Designing a nanobody against 7,8-dihydroneopterin aldolase

The target is 7,8-dihydroneopterin aldolase from an unclassified Acidobacteriota bacterium.

Target sequence: MTDRVFVSGLELYCIIGVNDWERHVLQKVRIDLEMEADCRTAGASDSLAAALDYRAVAKHVQSLVEGSTYRLVEALAERLAAEVLAHFPAVSAVTVRVAKPGAVRFAEAVGVEIRRSREGGA

Starting nanobody, numbered sequentially rather than by an antibody scheme: QVQLQESGGGLVQAGGSLRLSCKASGIFFRFTTDTWYRQAPGKERELVALIGRLGNTDTVDSVKGRFTISRDNVQNTVYLEMNNLKPEDTAVYYCNALRSRSGVHYWGQGTQVTVSS

This is the structural model for those sequences.
């Protein structure tokens, strides 16, 4: 049983995509995060200090995305997952969803969803 | 009324340096993602550099290591420092501000940079 803290629907602009036109147009991306972290202490104490700082997570993600020029949504997702785990020790695993709304005709969005945890291989 | 005004262009010899400025009125750069674009004669406009609202930057490969974008939120100005200029950098350079909440872009009128060999 693992509690999750989330940030849903973070809409940011960056350079993303492999096509020549995409290298010169800021495109909207939608970022969703689900972070596995123990919420029990914060819930029992009603203490801000015991809670995962989701505002700080969102700002870190914003900084990474808005200054980025990746070609693949997979690369952006990998970078975001790695940065969340590196900078927020309370997060044991993160699920990152990166979507490009309206990038494919007749689809609401296309993108990738990945999960990464601190439990790397041995 | 939002206005962006570029300055600092001109004629320079190859290997030289220029610093472009883009001063905004009617909008604050701390709330925008800002970019420099350029358009050479007979070519499509291309992105050169960008700076996010929180200060992260990137530049395109052709100018990486030579051009640096920066922003001064107190003076409400975005800069492009261009070093080791080459004739192929000759273009009109445009400043752009994107207000992310609205998706609205604002453009300057451009400044000419000419690099002689």
């Amino acid at each position: 049983m693992t509690d999750r803290v989330f940030v849903s629907g973070l809409e940011l602009y960056c350079i993303i995509g492999v096509n020549d036109w995409e290298r010169h147009v800021l495109q909207k991306v939608r970022i969703d995060l689900e972070m596995e972290a123990d919420c029990r202490t914060a819930g029992a104490s009603d203490s801000l200090a015991a809670a995962l700082d989701y505002r700080a997570v969102a700002k870190h993600v914003q900084s990474l995305v808005e200054g980025s020029t990746y070609r693949l949504v997979e690369a952006l997702a990998e970078r975001l997952a790695a940065e969340v785990l590196a900078h927020f020790p309370a997060v044991s695993a993160v699920t990152v969803r990166v979507a490009k709304p309206g990038a494919v005709r007749f689809a609401e969005a296309v993108g990738v969803e990945i999960r990464r945890s601190r439990e790397g291989g041995a | 009324q939002v206005q962006l005004q570029e300055s600092g262009g001109g004629l320079v010899q190859a290997g030289g340096s220029l610093r472009l400025s883009c001063k905004a009125s009617g909008i604050f750069f701390r709330f925008t993602t800002d970019t420099w674009y350029r358009q050479a004669p007979g070519k499509e406009r291309e992105l050169v550099a960008l700076i996010g609202r929180l200060g992260n930057t990137d530049t395109v490969d052709s100018v990486k290591g030579r051009f640096t974008i920066s922003r001064d939120n107190v003076q409400n100005t975005v800069y492009l420092e261009m070093n080791n200029l080459k004739p192929e950098d000759t273009a009109v350079y445009y400043c752009n501000a994107l207000r992310s909440r609205s998706g609205v872009h604002y453009w300057g009128q451009g400044t000419q940079v000419t690099v002689s060999s």

Every structure and binding outcome here is a computed prediction, not a laboratory measurement.

Problem: Does Gly52Ser, in the binder's CDR2, leave predicted binding better or worse than in the starting design?

Solution: Much worse. Gly52 only grazes the target's Glu66, yet with serine the model cannot place the binder reliably. This spot may have no room for a side chain, or may need a backbone shape that glycine adopts most easily.

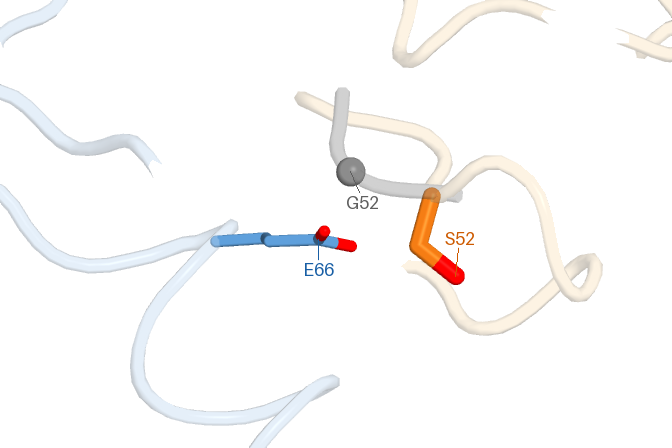
Gly52Ser near Glu66, with the old side chain gray, the new one orange and target residues blue. Each close-up shows one of several predicted models, with close polar atoms joined by dashes; the text follows the consensus of the predictions, so the two can differ.

Problem: Would the candidate with Thr33Ile in CDR1 and Gly52Phe be expected to bind less well than the starting design?

Solution: Yes, far less well. Thr33 lightly touches the target's Leu26 and Glu66, and the candidate has no dependable bound pose. Since even serine is poorly tolerated at 52, phenylalanine is the likelier cause, though the mutations are not tested separately.

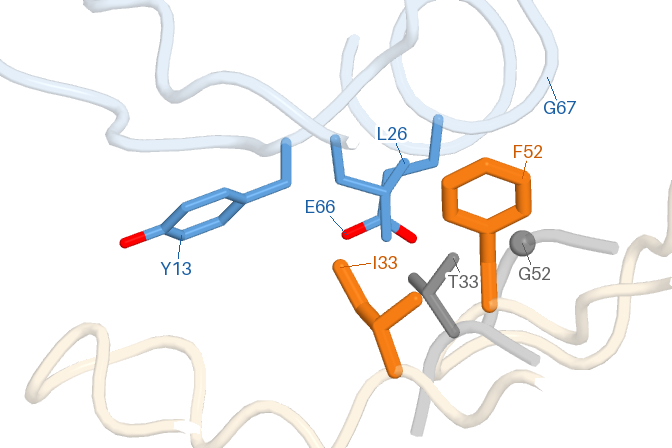
Thr33Ile and Gly52Phe with the target's Tyr13, Leu26, Glu66 and Gly67.

Problem: Does Ser100Gly, in CDR3, cost anything in predicted binding?

Solution: Yes, a great deal. Ser100 just brushes the target's Tyr13 and Glu66, so lost contacts hardly explain why the pose becomes uncertain. Glycine may make the loop too flexible to hold its shape.

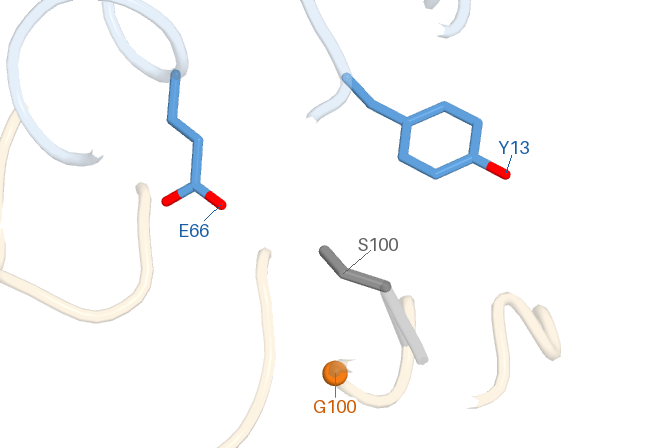
Ser100Gly beside the target's Tyr13 and Glu66.

Problem: In the model, do the CDR3 mutations Leu98His and Gly103Asp tighten or loosen the complex?

Solution: They loosen it greatly, leaving no trustworthy pose. Leu98 rests against the target's Tyr13, on a strand, and Leu26, in a loop, while Gly103 only skims Tyr13. A polar ring and a new charge may both suit this hydrophobic patch poorly.

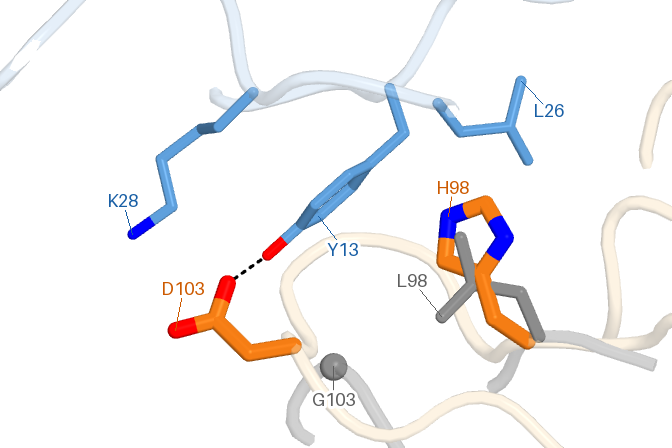
Leu98His and Gly103Asp with the target's Tyr13, Leu26 and Lys28.

Problem: If Arg53Asp and Thr57Gln were made in CDR2, would predicted binding suffer?

Solution: Yes, severely, and no convincing complex emerges. Arg53 lies against the target's helical Glu66, forming a salt bridge and a backbone hydrogen bond, whereas Thr57 scarcely reaches Gly67. Aspartate would replace attraction to Glu66 with repulsion, a plausible cause, although glutamine may contribute.

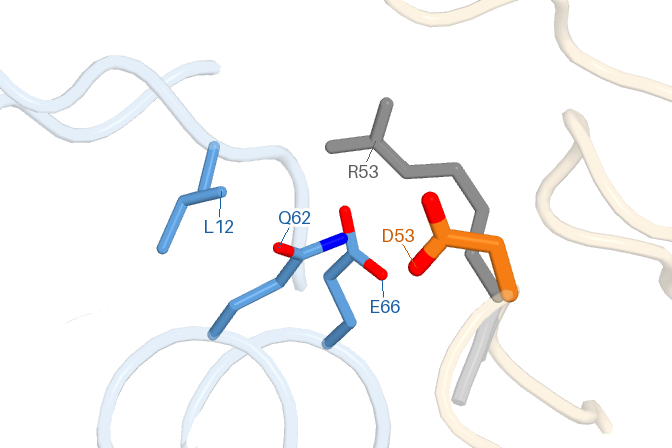
Arg53Asp, laid onto the earlier design's pose, with the target's Leu12, Gln62 and Glu66.

Problem: Do Thr35Ile in CDR1 and Leu98Asn leave modelled binding better or worse?

Solution: Far worse, with the binder's position unresolved. Thr35 makes only glancing contact with the target's Leu26. This pair again puts a polar residue in place of Leu98, suggesting that Tyr13 and Leu26 need a hydrophobic partner, though isoleucine at 35 could also be responsible.

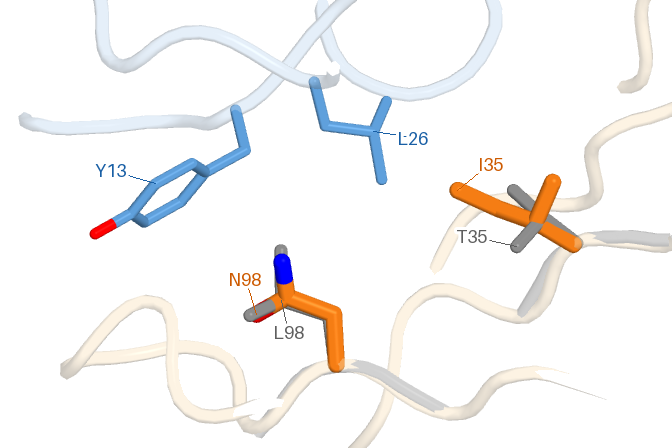
Thr35Ile and Leu98Asn, laid onto the earlier design's pose, with the target's Tyr13 and Leu26.

Problem: Would the candidate with Thr33Tyr and Ser100Pro be predicted to bind less well than the starting design?

Solution: No, it would bind better. Where threonine hardly reached the target, Tyr33 packs against Tyr13, Leu26 and Glu66, and hydrogen-bonds to Glu66 and the Tyr13 backbone. Pro100 settles against Tyr13 and makes a backbone hydrogen bond to it, while the binder's framework Glu46 loses its packing on the target's His24.

Tyrosine offers both a ring and a hydroxyl to this mixed surface, and proline may stiffen the loop, the reverse of glycine. The credit cannot be divided. Both mutations carry forward in the best design so far.

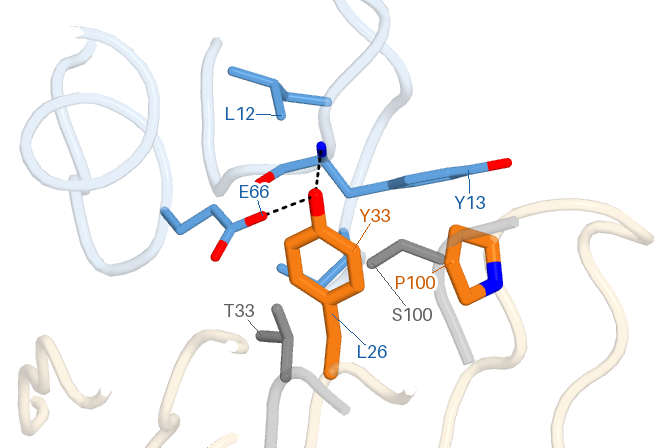
Thr33Tyr and Ser100Pro with the target's Leu12, Tyr13, Leu26 and Glu66.

Problem: Does Asp58Tyr, in CDR2, cost any predicted binding relative to the best design so far?

Solution: No, it gains binding. Asp58 touches and hydrogen-bonds to the target's loop residue Thr69. Tyrosine gives up that bond but lies across both Gly67 and Thr69, and the binder's Leu50 now packs against Ile15. A flat ring can approach closely over a glycine, and that broader coverage seems to outweigh the bond. Tyr58 is kept.

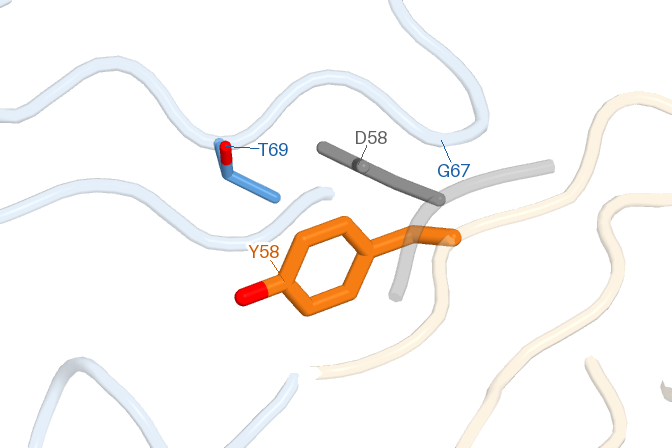
Asp58Tyr with the target's Gly67 and Thr69.

Problem: In the model, do Tyr33Phe and the CDR2 mutation Asn56Lys tighten or loosen the complex?

Solution: They loosen it greatly. Phe33 keeps the packing against the target's Tyr13, Leu26 and Glu66 but loses both hydrogen bonds. Lys56 retains asparagine's bond to the target's Ser63 backbone without its packing there, and the binder's Leu54 loses a backbone hydrogen bond to Glu66. The missing hydroxyl probably matters, but lysine's share is unknown.

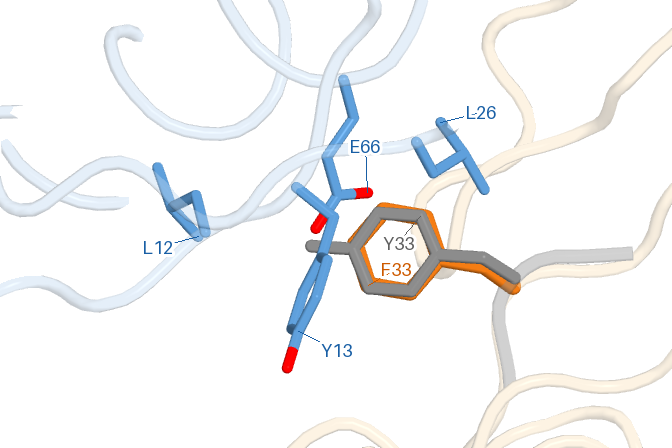
Tyr33Phe with the target's Leu12, Tyr13, Leu26 and Glu66.

Problem: If Leu54Ile in CDR2 and Gly103Ile were made, would modelled binding suffer?

Solution: Yes, badly. Leu54 lies along the target's helix, against Lys59, Gln62 and Ser63. Isoleucine, which branches closer to the backbone, loses Lys59 while keeping the other two and the backbone bond to Glu66. Ile103 merely brushes Tyr13 and Lys28. These modest contact changes do not fully explain so large a drop.

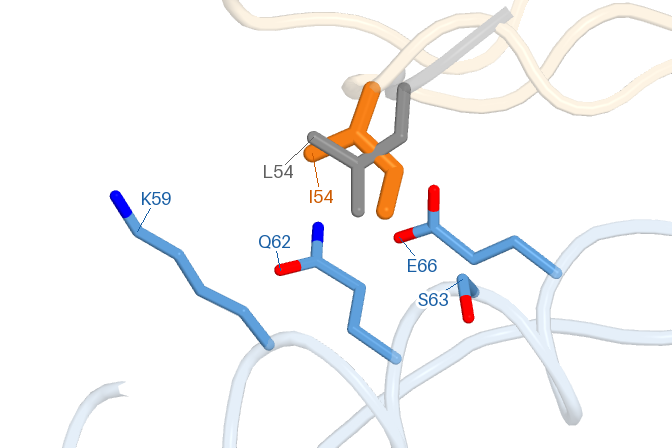
Leu54Ile with the target's Lys59, Gln62, Ser63 and Glu66.

Problem: Do the CDR2 mutations Leu50Gly and Asn56Ser leave predicted binding better or worse than in the best design so far?

Solution: Better. Gly50 gives up leucine's packing on the target's Ile15, but the binder's Tyr58 now takes up that contact. Ser56 keeps the hydrogen bond to the target's Ser63 backbone and trades packing for a bond to its side chain. Removing leucine may make room for the tyrosine ring, and a short hydroxyl seems well matched to Ser63. Either could drive the gain, and both carry forward.

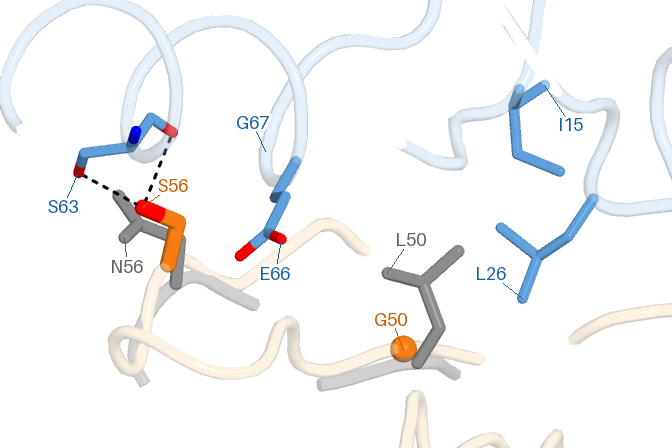
Leu50Gly and Asn56Ser with the target's Ile15, Leu26, Ser63, Glu66 and Gly67.

Problem: Would the candidate with Arg53Trp and Leu54His be expected to bind less well than the best design so far?

Solution: Yes, much less well, and the model finds no secure pose. Tryptophan cannot form arginine's salt bridge to the target's Glu66, and histidine puts a polar ring where leucine fits against the helix. Either change could disrupt the grip on that helix.

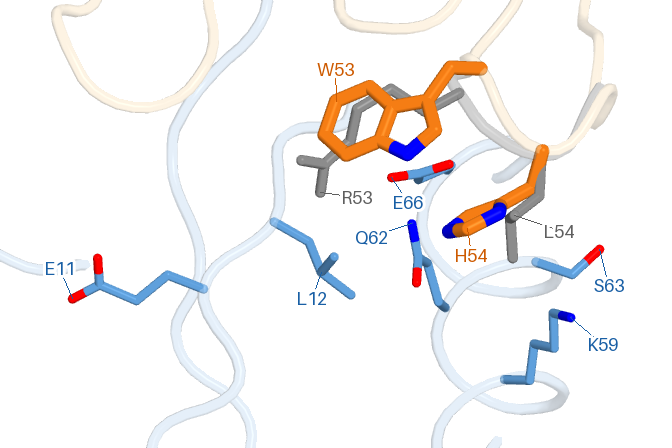
Arg53Trp and Leu54His, laid onto the earlier design's pose, with the target's Glu11, Leu12, Lys59, Gln62, Ser63 and Glu66.

Problem: Does Leu98Arg cost anything in computed binding?

Solution: Yes, binding weakens. Arginine still packs against the target's Tyr13 and Leu26, but the binder's Pro100 no longer rests on Tyr13. Arginine's long hydrocarbon stem may partly imitate leucine while its charged tip unsettles the loop. This single mutation supports the preference for leucine suggested by the histidine and asparagine candidates.

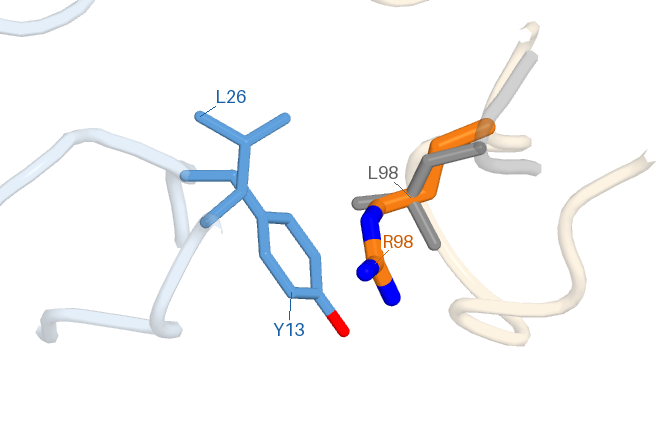
Leu98Arg with the target's Tyr13 and Leu26.

Problem: In the model, do Gly52Leu and Arg53Gly tighten or loosen the complex?

Solution: They loosen it sharply, and the binding arrangement becomes unclear. The pair adds bulk at 52, where even serine is unfavorable, and removes the salt bridge to the target's Glu66. Moving the glycine along by one position apparently does not compensate.

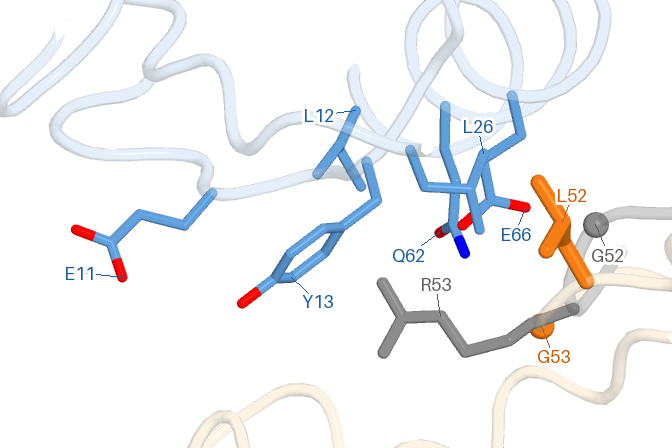
Gly52Leu and Arg53Gly with the target's Glu11, Leu12, Tyr13, Leu26, Gln62 and Glu66.

Problem: If Arg53Lys and Ser56Glu were made, would predicted binding suffer?

Solution: Yes, it would. Lys53 keeps the backbone bond to the target's Glu66 but loses the salt bridge, despite its positive charge. Glu56 leans on Ser63 without either of serine's hydrogen bonds. The binder's Pro100 regains a backbone bond to Tyr13, evidently too little to compensate. Arginine's reach and forked tip may matter, although the losses at 56 could also explain the result.

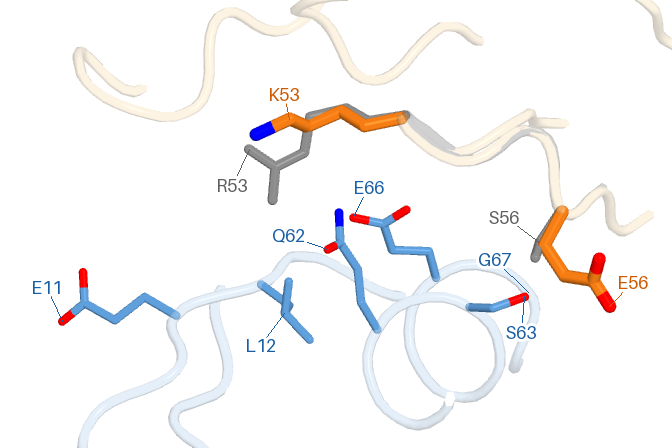
Arg53Lys and Ser56Glu with the target's Glu11, Leu12, Gln62, Ser63, Glu66 and Gly67.

Problem: Do Gly52Asn and Tyr58Val leave modelled binding better or worse than in the best design so far?

Solution: Much worse, with no reliable placement on the target. Valine is probably too small to span the target's Ile15, Gly67 and Thr69 as Tyr58 does. However, every replacement of Gly52 has come with a large loss, so asparagine alone might suffice.

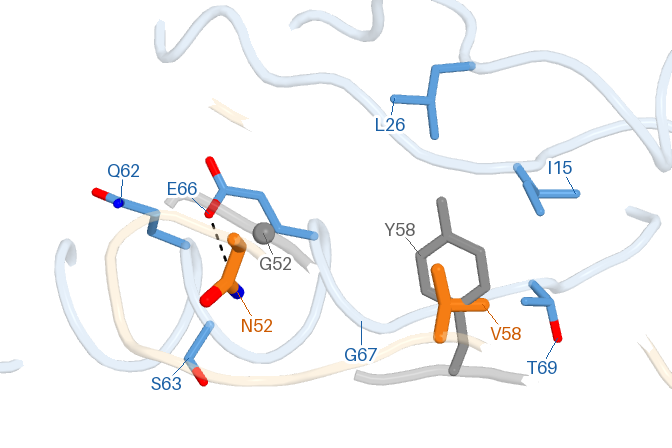
Gly52Asn and Tyr58Val with the target's Ile15, Leu26, Gln62, Ser63, Glu66, Gly67 and Thr69.

Problem: Would the candidate with Tyr33Arg and Leu54Ile be predicted to bind less well than the best design so far?

Solution: Yes, far less well, and its pose is uncertain. Arginine could in principle pair with the target's Glu66, but it lacks the aromatic ring that Tyr33 sets against Tyr13 and Leu26. Leu54Ile also appears in an earlier weakened candidate, so neither mutation can take all the blame.

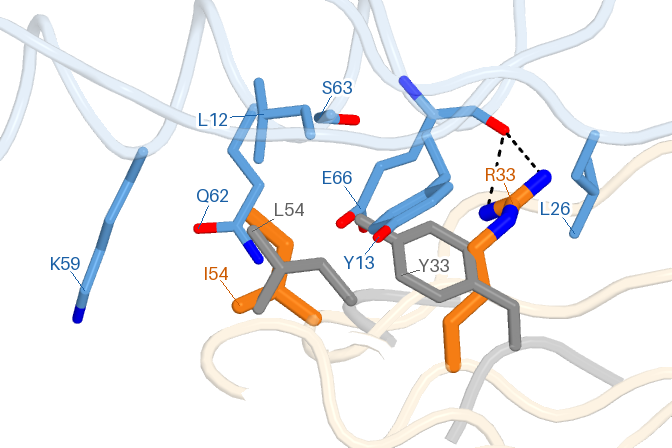
Tyr33Arg and Leu54Ile with the target's Leu12, Tyr13, Leu26, Lys59, Gln62, Ser63 and Glu66.

The best design overall carries Thr33Tyr, Leu50Gly, Asn56Ser, Asp58Tyr and Ser100Pro. It is predicted to bind far better than the starting nanobody, with a confidently modelled interface.

Final sequence: QVQLQESGGGLVQAGGSLRLSCKASGIFFRFTYDTWYRQAPGKERELVAGIGRLGSTYTVDSVKGRFTISRDNVQNTVYLEMNNLKPEDTAVYYCNALRPRSGVHYWGQGTQVTVSS

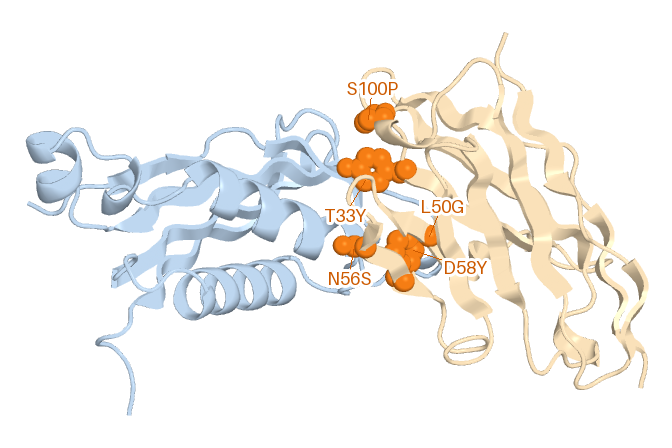
The final complex, with the target pale blue, the binder pale orange and side chains that differ from the start as orange spheres.

The predictions favor a binder that covers the target's Tyr13 and Leu26 with hydrophobic side chains: leucine at 98, proline at 100 and tyrosine at 33, which also hydrogen-bonds to Glu66 and the Tyr13 backbone. Along the target's helix, they favor Arg53 for the salt bridge to Glu66, Leu54 against Lys59, Gln62 and Ser63, and a small polar residue such as serine at 56. An aromatic ring at 58 covers Gly67 and Thr69, and reaches Ile15 in the design with glycine at 50. The binder's framework residues Tyr37 and Leu47, never varied, hold the target's His24, with Leu47 also against Ile15.

The clearest changes to avoid, each predicted to weaken binding on its own, are serine in place of Gly52, glycine at 100 and arginine at 98. Paired mutations also argue, less directly, against larger residues at 52 or 103, polar ones at 98, long charged ones at 56, removing the hydroxyl at 33, and replacing Arg53 or Leu54 even with close chemical relatives.